# A helical minibinder for an ECF sigma factor

The starting design was a 78-residue minibinder that laid two helices against an RNA polymerase sigma-70 factor (ECF subfamily) from Zhihengliuella halotolerans.

Target: MNTNLPPPAATPTDEALLRRARTGDGDAYGLLFDRHHQRIFRHALRFVAADQAEDVVAMTFLETWRRRNDVPDDDGRFLPWLIVTASNVARNYTRTERRYRRFLARLPPTPQEPDPALDVAHHVDSHQTSRELSTAFKQLPRKDQAVLTLCVLEELSTVEAGLALGIPVGTVKSRLSRAKRRLADKVPHLHQHLHFSL

Starting design: MKPTMLEYMDRVIRKFEEQDKQFEKDLDELLKSPEVEEEDVKEFVEDYEDFREYRKEYEREFKKIFGKNYLKKFKKKR

Here is the predicted structure of the unmutated complex.
Amino acid sequence: MNTNLPPPAATPTDEALLRRARTGDGDAYGLLFDRHHQRIFRHALRFVAADQAEDVVAMTFLETWRRRNDVPDDDGRFLPWLIVTASNVARNYTRTERRYRRFLARLPPTPQEPDPALDVAHHVDSHQTSRELSTAFKQLPRKDQAVLTLCVLEELSTVEAGLALGIPVGTVKSRLSRAKRRLADKVPHLHQHLHFSL
Amino acid sequence: MKPTMLEYMDRVIRKFEEQDKQFEKDLDELLKSPEVEEEDVKEFVEDYEDFREYRKEYEREFKKIFGKNYLKKFKKKR
């Protein structure tokens, strides 16, 4: 009787692992985590401190598990899904933290000063221009935020971003151009570099 | 260190417990402050309870994947 075990296979695709996860295979999902969590951690650091970036990674993978039947399983669409999901989780986390800190600011400042190391690690970038850029980014329509995240921050091609978002390449290009222009209008110091990078 | 998904998730779930402890401490400090109004305290508690409900959804999903005895399940697979 021959064994039905397949030969050692080439590394399975993200989408093959996702399809196994849909059947409840937690080990297949663990492989997706092992493959991508460091990329998602680095992405989260653009929004939150390292301590919180761990939370964003965990919540991103839990949210993706919960919605695993909704995640596109076409080639090349899993990682962009994770990046978009992580951005949404990070923004929700940032909003929650900001509200909490606003209430604590009403207490007399007898408590311990913020940890200087925590303050440095708390920002994607601590420069004034970077704060202006982060604020302007958050004011953009969510569709513009998505294309900027995928194309500029994660350096995906417009074709790859279109596949990830389920929209035509032309739509990606027009949204990206508009989003860059809107950022340049809000942060004039940087508009030349954004304008030329395409 | 390259933590596994189990290690990441375990740390986050334990952080939720630490967050709840820190909230109770901060609430106690707010209640002692004469400059804080009752309406502010209610809002603080309501905002935190909304955050707890949000976190409970994630904890529930983690338990579905792994359960509380995930180390035992992991060892049995080896």

In binder helix 1, Met5, Tyr8 and Met9 covered a largely nonpolar target surface including Phe33, Val57 and Leu62, while Arg11 and Lys15 paired with acidic target residues. Binder helix 2 ran from target Tyr100 and Phe103 to Trp65 and Arg66. All structures and binding effects here were computed, not measured.

## 1. Methionine 9 to aspartate, phenylalanine 51 to isoleucine

The predicted effect on target engagement was a large drop from the starting design. No reliable pose emerged. Met9 had rested on target Ala58 and Leu62, and Phe51 on target Tyr93 and Thr96. Burying a charge at position 9 was probably costly, but neither edit was tested alone.

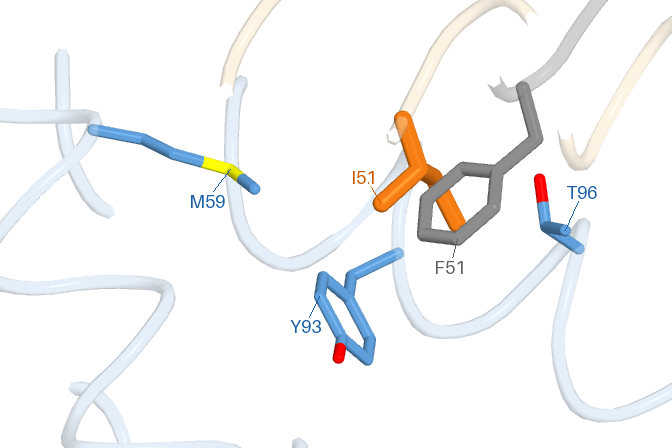
Phenylalanine 51 to isoleucine near target Met59, Tyr93 and Thr96, with the old side chain gray, the new one orange and target residues blue. Only one of the repeated predictions is pictured each time, with dashes for its possible hydrogen bonds; the discussion ignores those that don't recur across predictions.

## 2. Glutamate 57 to arginine

This edit was predicted to leave binding about the same. Glu57 had only grazed target Arg66, and arginine put a like charge nearby without evident cost. The starting design remained the working design.

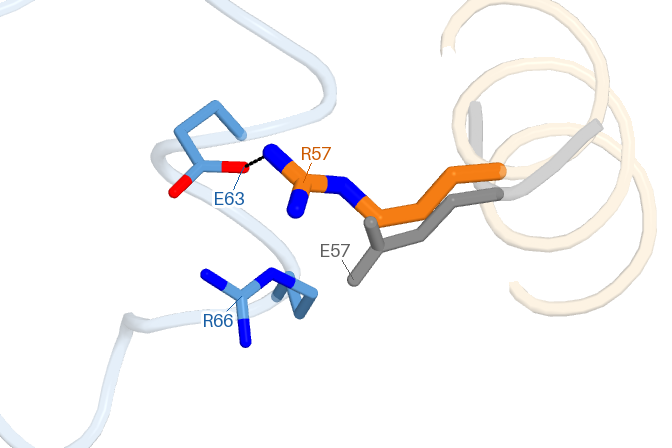
Glutamate 57 to arginine near target Glu63 and Arg66.

## 3. Tyrosine 8 to arginine

The binding outlook was likely negative. Tyr8 had packed against target Phe33, His37, Glu54 and Val57, whereas arginine kept only Phe33. A flexible, charged chain apparently filled this site less well than a ring.

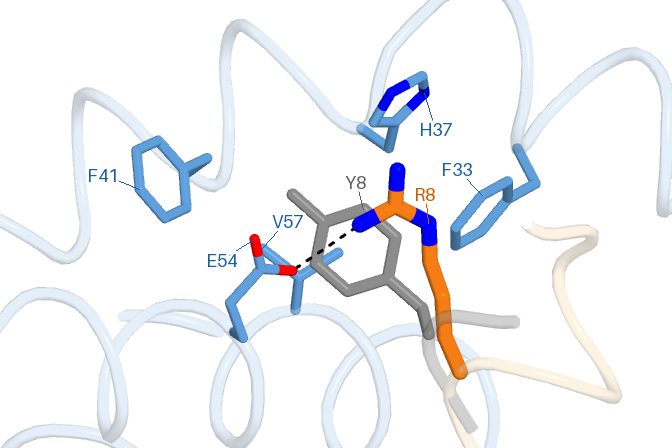
Tyrosine 8 to arginine near target Phe33, His37, Phe41, Glu54 and Val57.

## 4. Serine 33 to leucine

Predicted engagement was comparable to the working design's. Leucine turned a glancing loop contact with target Leu107 into packing, and binder Phe23 met target Tyr100. Neither brought a clear benefit, and the edit was dropped.

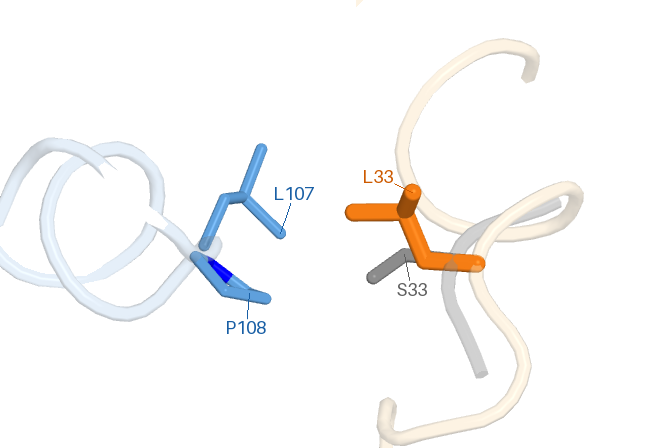
Serine 33 to leucine near target Leu107 and Pro108.

## 5. Lysine 77 to proline

With proline here, binding was expected to be essentially unchanged. Neither residue held a steady target contact, although binder Tyr8 lost target His37 and binder Glu43 lost target Phe103. Lysine stayed.

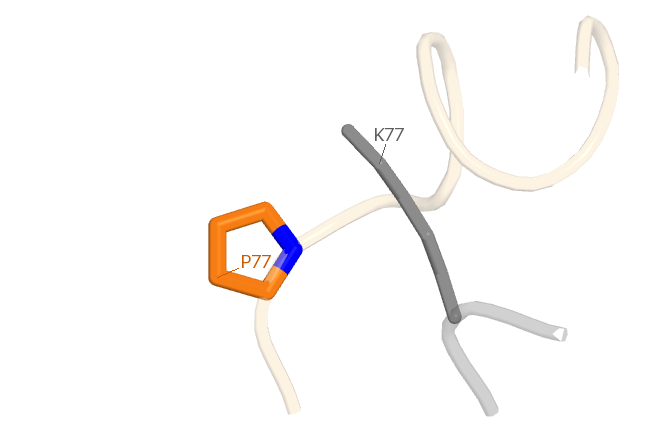
Lysine 77 to proline, with the old binder laid onto the new pose and no target residue close enough to draw.

## 6. Glutamine 19 to lysine

The binding outlook was likely positive. Lysine kept glutamine's hydrogen bond to target Tyr93 and added a salt bridge to target Glu97, which plausibly explained the gain. This mutant became the working design.

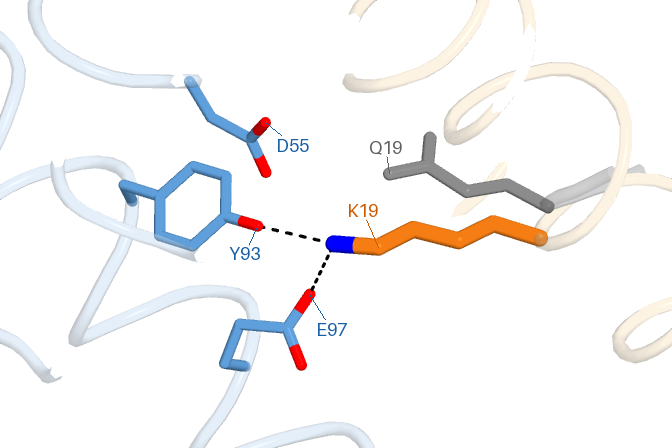
Glutamine 19 to lysine near target Asp55, Tyr93 and Glu97.

## 7. Lysine 15 to leucine, glutamate 29 to glutamine

Predicted engagement fell far below the working design's. The model could not place the binder confidently. Lys15 had formed salt bridges with target Glu54 and Asp55 and a hydrogen bond to the backbone of target Asp51, none of which leucine's side chain can make. Glu29 had no steady contact, so position 15 was the likelier cause, though it was not isolated.

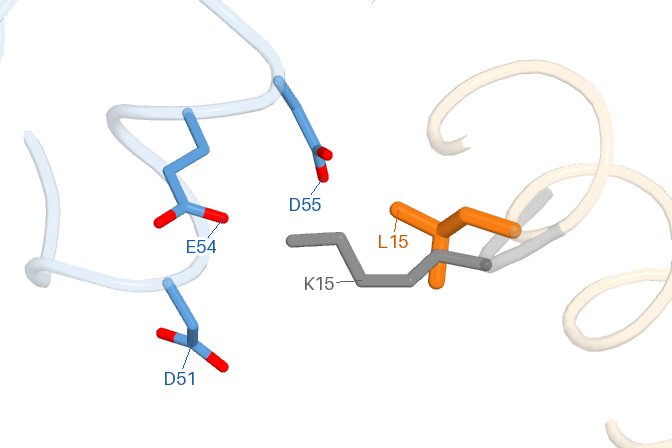
Lysine 15 to leucine near target Asp51, Glu54 and Asp55.

## 8. Lysine 63 to glutamate

This edit was predicted to improve binding. Neither residue held the target directly, so local contacts did not explain why. The pose shifted: binder Met9 gained target Phe61 and binder Asp47 gained target Phe103, while binder Lys15 traded its bonds to target Glu54 and the Asp51 backbone for packing on Asp55. The edit joined the working design.

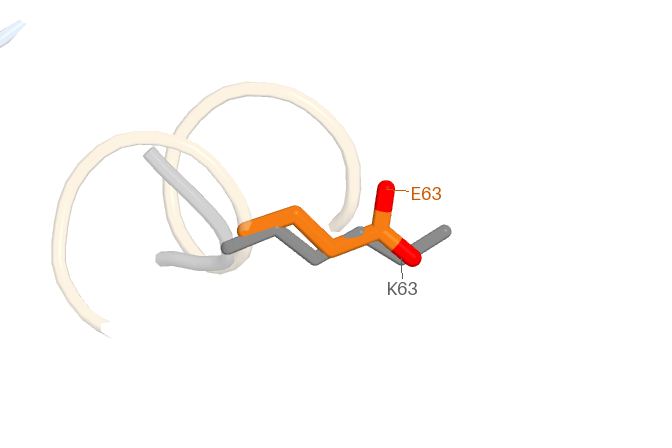
Lysine 63 to glutamate, with no target residue close enough to draw.

## 9. Aspartate 40 to phenylalanine, glutamate 61 to serine

The binding outlook was likely strongly negative. Phe40 packed on target Phe103 and Arg106, where aspartate had only brushed Phe103. Glu61 had lain against target Leu62, Trp65 and Arg66 and hydrogen-bonded to Trp65, but the shorter serine kept only Leu62. Either edit could have been responsible.

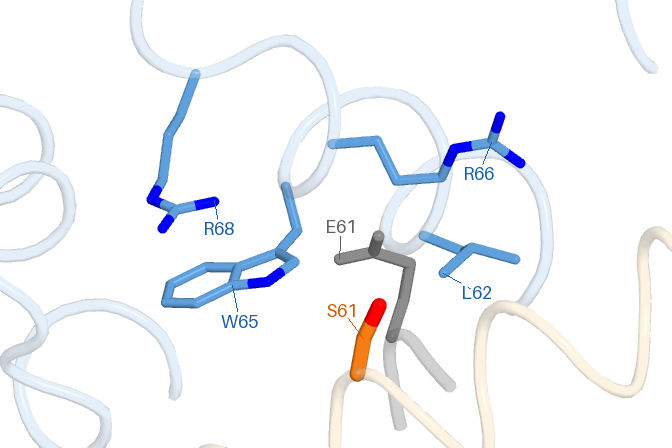
Glutamate 61 to serine near target Leu62, Trp65, Arg66 and Arg68.

## 10. Methionine 5 to glycine

Predicted engagement was greatly reduced. Met5 had covered target Tyr29, Gly30 and Phe33, and without it no dependable pose was found. Glycine presumably left that surface bare and may have loosened the helix.

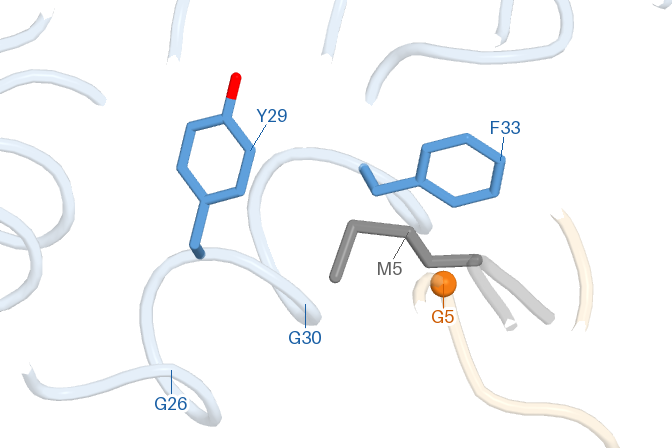
Methionine 5 to glycine near target Gly26, Tyr29, Gly30 and Phe33.

## 11. Glutamate 57 to arginine

Made in the current working design, this edit was expected to compromise binding. Glu57 now formed a salt bridge with target Arg66. Arginine held no steady contact, and the pose shifted. The swap tolerated in mutant 2 seemingly became costly once there was a charge pair to break.

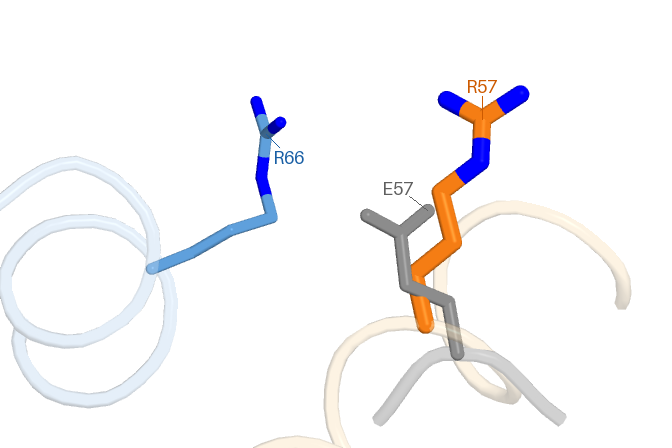
Glutamate 57 to arginine near target Arg66.

## 12. Threonine 4 to serine

The binding outlook was likely negative. Thr4 had packed on target Phe33, which serine scarcely reached, suggesting that threonine's methyl group mattered. Binder Met9 also lost target Phe61.

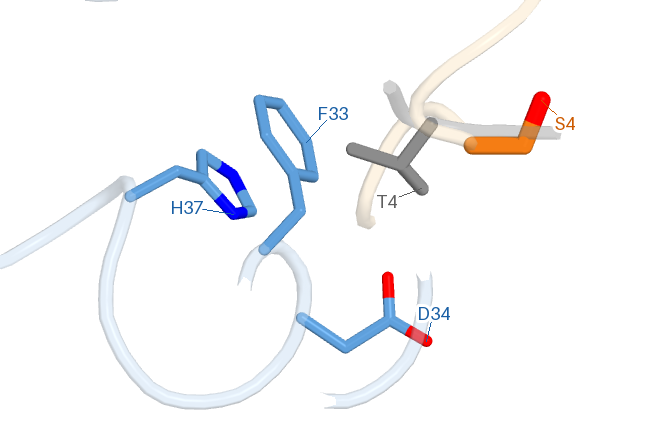
Threonine 4 to serine near target Phe33, Asp34 and His37.

## 13. Glutamate 29 to alanine

Predicted engagement matched the working design's. Alanine touched target Leu107, where glutamate had made no lasting contact. As in mutant 4, packing there brought no clear gain, and the edit was not kept.

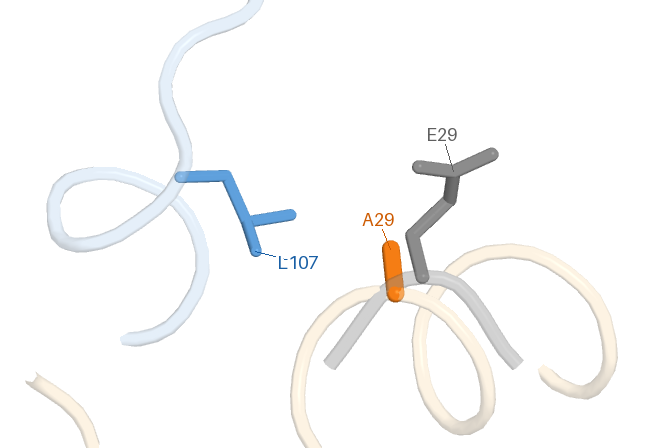
Glutamate 29 to alanine near target Leu107.

## 14. Tyrosine 8 to phenylalanine, leucine 30 to tyrosine

Together these edits were predicted to weaken binding. Without the hydroxyl, the ring at position 8 lost target His37 and gained Ala58. Tyr30 packed on target Phe103 and Arg106, where leucine had only skimmed Phe103. Binder Lys15 also lost its salt bridge to target Asp51. The cost could not be assigned to either edit.

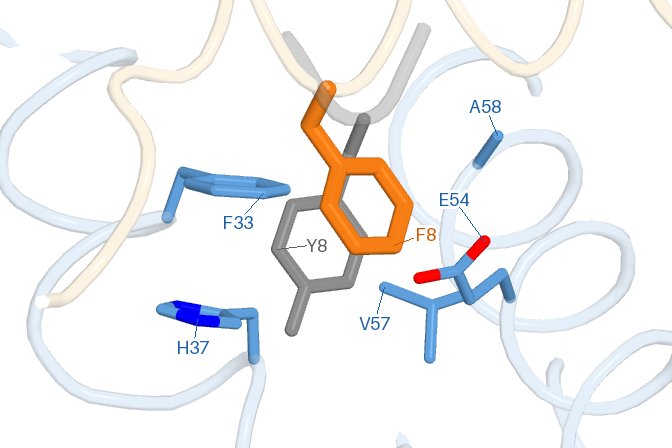
Tyrosine 8 to phenylalanine near target Phe33, His37, Glu54, Val57 and Ala58.

## 15. Lysine 15 to arginine, phenylalanine 16 to tyrosine

The binding outlook was likely much worse. Arg15 formed salt bridges with target Glu54 and Asp55, rather than lysine's Asp51 and Asp55. Tyr16 packed on target Asp55 and Met59, where phenylalanine had lightly touched Met59. Binder Met5 and Met9 meanwhile lost target Gly30 and Phe61, respectively, so the bulkier pair may have unseated helix 1.

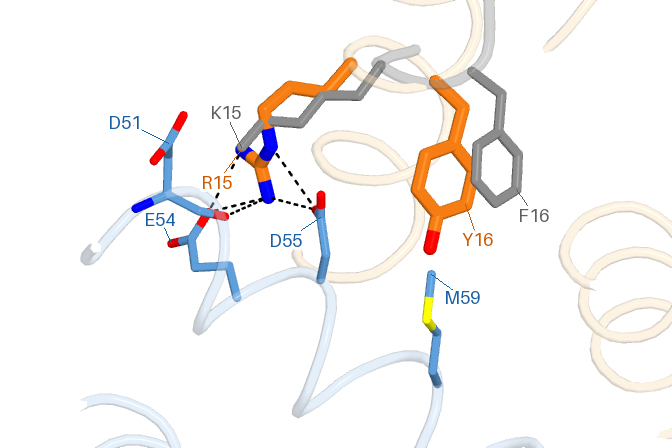
Lysine 15 to arginine and phenylalanine 16 to tyrosine near target Asp51, Glu54, Asp55 and Met59.

## 16. Leucine 30 to phenylalanine, glutamate 35 to lysine

Predicted engagement improved on the working design's. Phe30 packed against target Phe103, which leucine had hardly reached, and binder Phe23 gained target Tyr100. Lys35 gave up glutamate's salt bridge to target Arg106. Aromatic packing may have outweighed that loss, but neither edit was isolated. Both were carried forward.

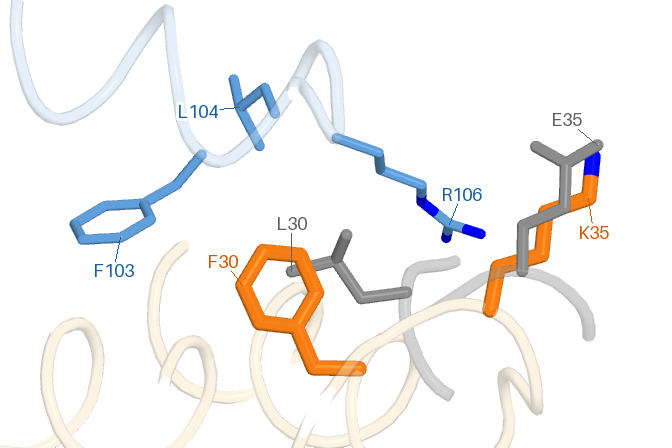
Leucine 30 to phenylalanine and glutamate 35 to lysine near target Phe103, Leu104 and Arg106.

## 17. Aspartate 40 to glutamate

This edit was expected to compromise binding severely. The longer chain packed on target Phe103 and formed a salt bridge with Arg106, so its own contacts did not explain the result. Elsewhere, binder Glu43 lost target Phe103 and binder Met9 lost target Phe61. As in mutant 9, a larger residue here may have disturbed the fit.

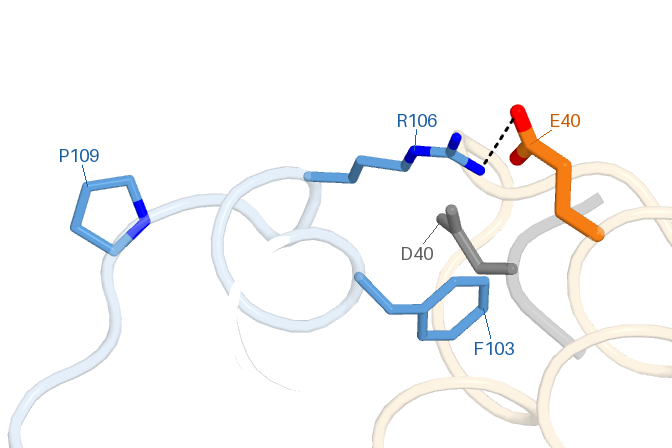
Aspartate 40 to glutamate near target Phe103, Arg106 and Pro109.

## 18. Methionine 5 to isoleucine

The binding outlook was likely strongly negative. Isoleucine kept target Tyr29 and Phe33 but missed Gly30, and binder Glu61 lost its hydrogen bond to target Trp65. Together with mutant 10, this suggested that the site needed methionine's long, unbranched shape as well as its hydrophobicity.

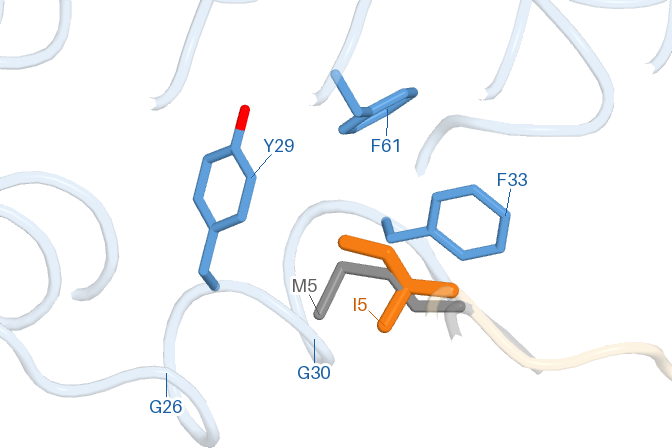
Methionine 5 to isoleucine near target Gly26, Tyr29, Gly30, Phe33 and Phe61.

## The final design

Mutant 16 was the best overall, with a confidently modelled interface and far better predicted binding than the start. It carried glutamine 19 to lysine, leucine 30 to phenylalanine, glutamate 35 to lysine and lysine 63 to glutamate. Lys19's earlier contacts did not persist in its final pose.

Final design: MKPTMLEYMDRVIRKFEEKDKQFEKDLDEFLKSPKVEEEDVKEFVEDYEDFREYRKEYEREFEKIFGKNYLKKFKKKR

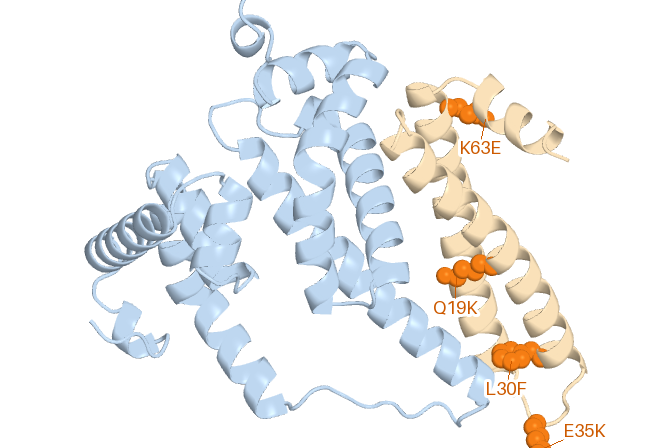
The final complex, with the target pale blue, the binder pale orange and side chains that differ from the start as orange spheres.

## What the target wants

The predictions favored close-fitting side chains on binder helix 1: Thr4, Met5 and Tyr8 around target Phe33, and nonpolar Met9 on target Ala58, Phe61 and Leu62. Binder Arg11 and Lys15 supplied positive charge for target Asp51, Glu54 and Asp55.

On helix 2, they favored acidic Glu57 and Glu61 beside target Arg66 and Trp65, and the short Asp40. Binder Phe23, Phe30 and Phe44 provided aromatic cover for target Tyr100 and Phe103.

They disfavored shortening or branching at binder position 5, serine at 4, arginine at 8 or 57 and, less certainly, extra bulk at 15, 16 or 40. Added contacts with target Leu107 brought no clear benefit, and new local contacts often failed to help when packing elsewhere slipped.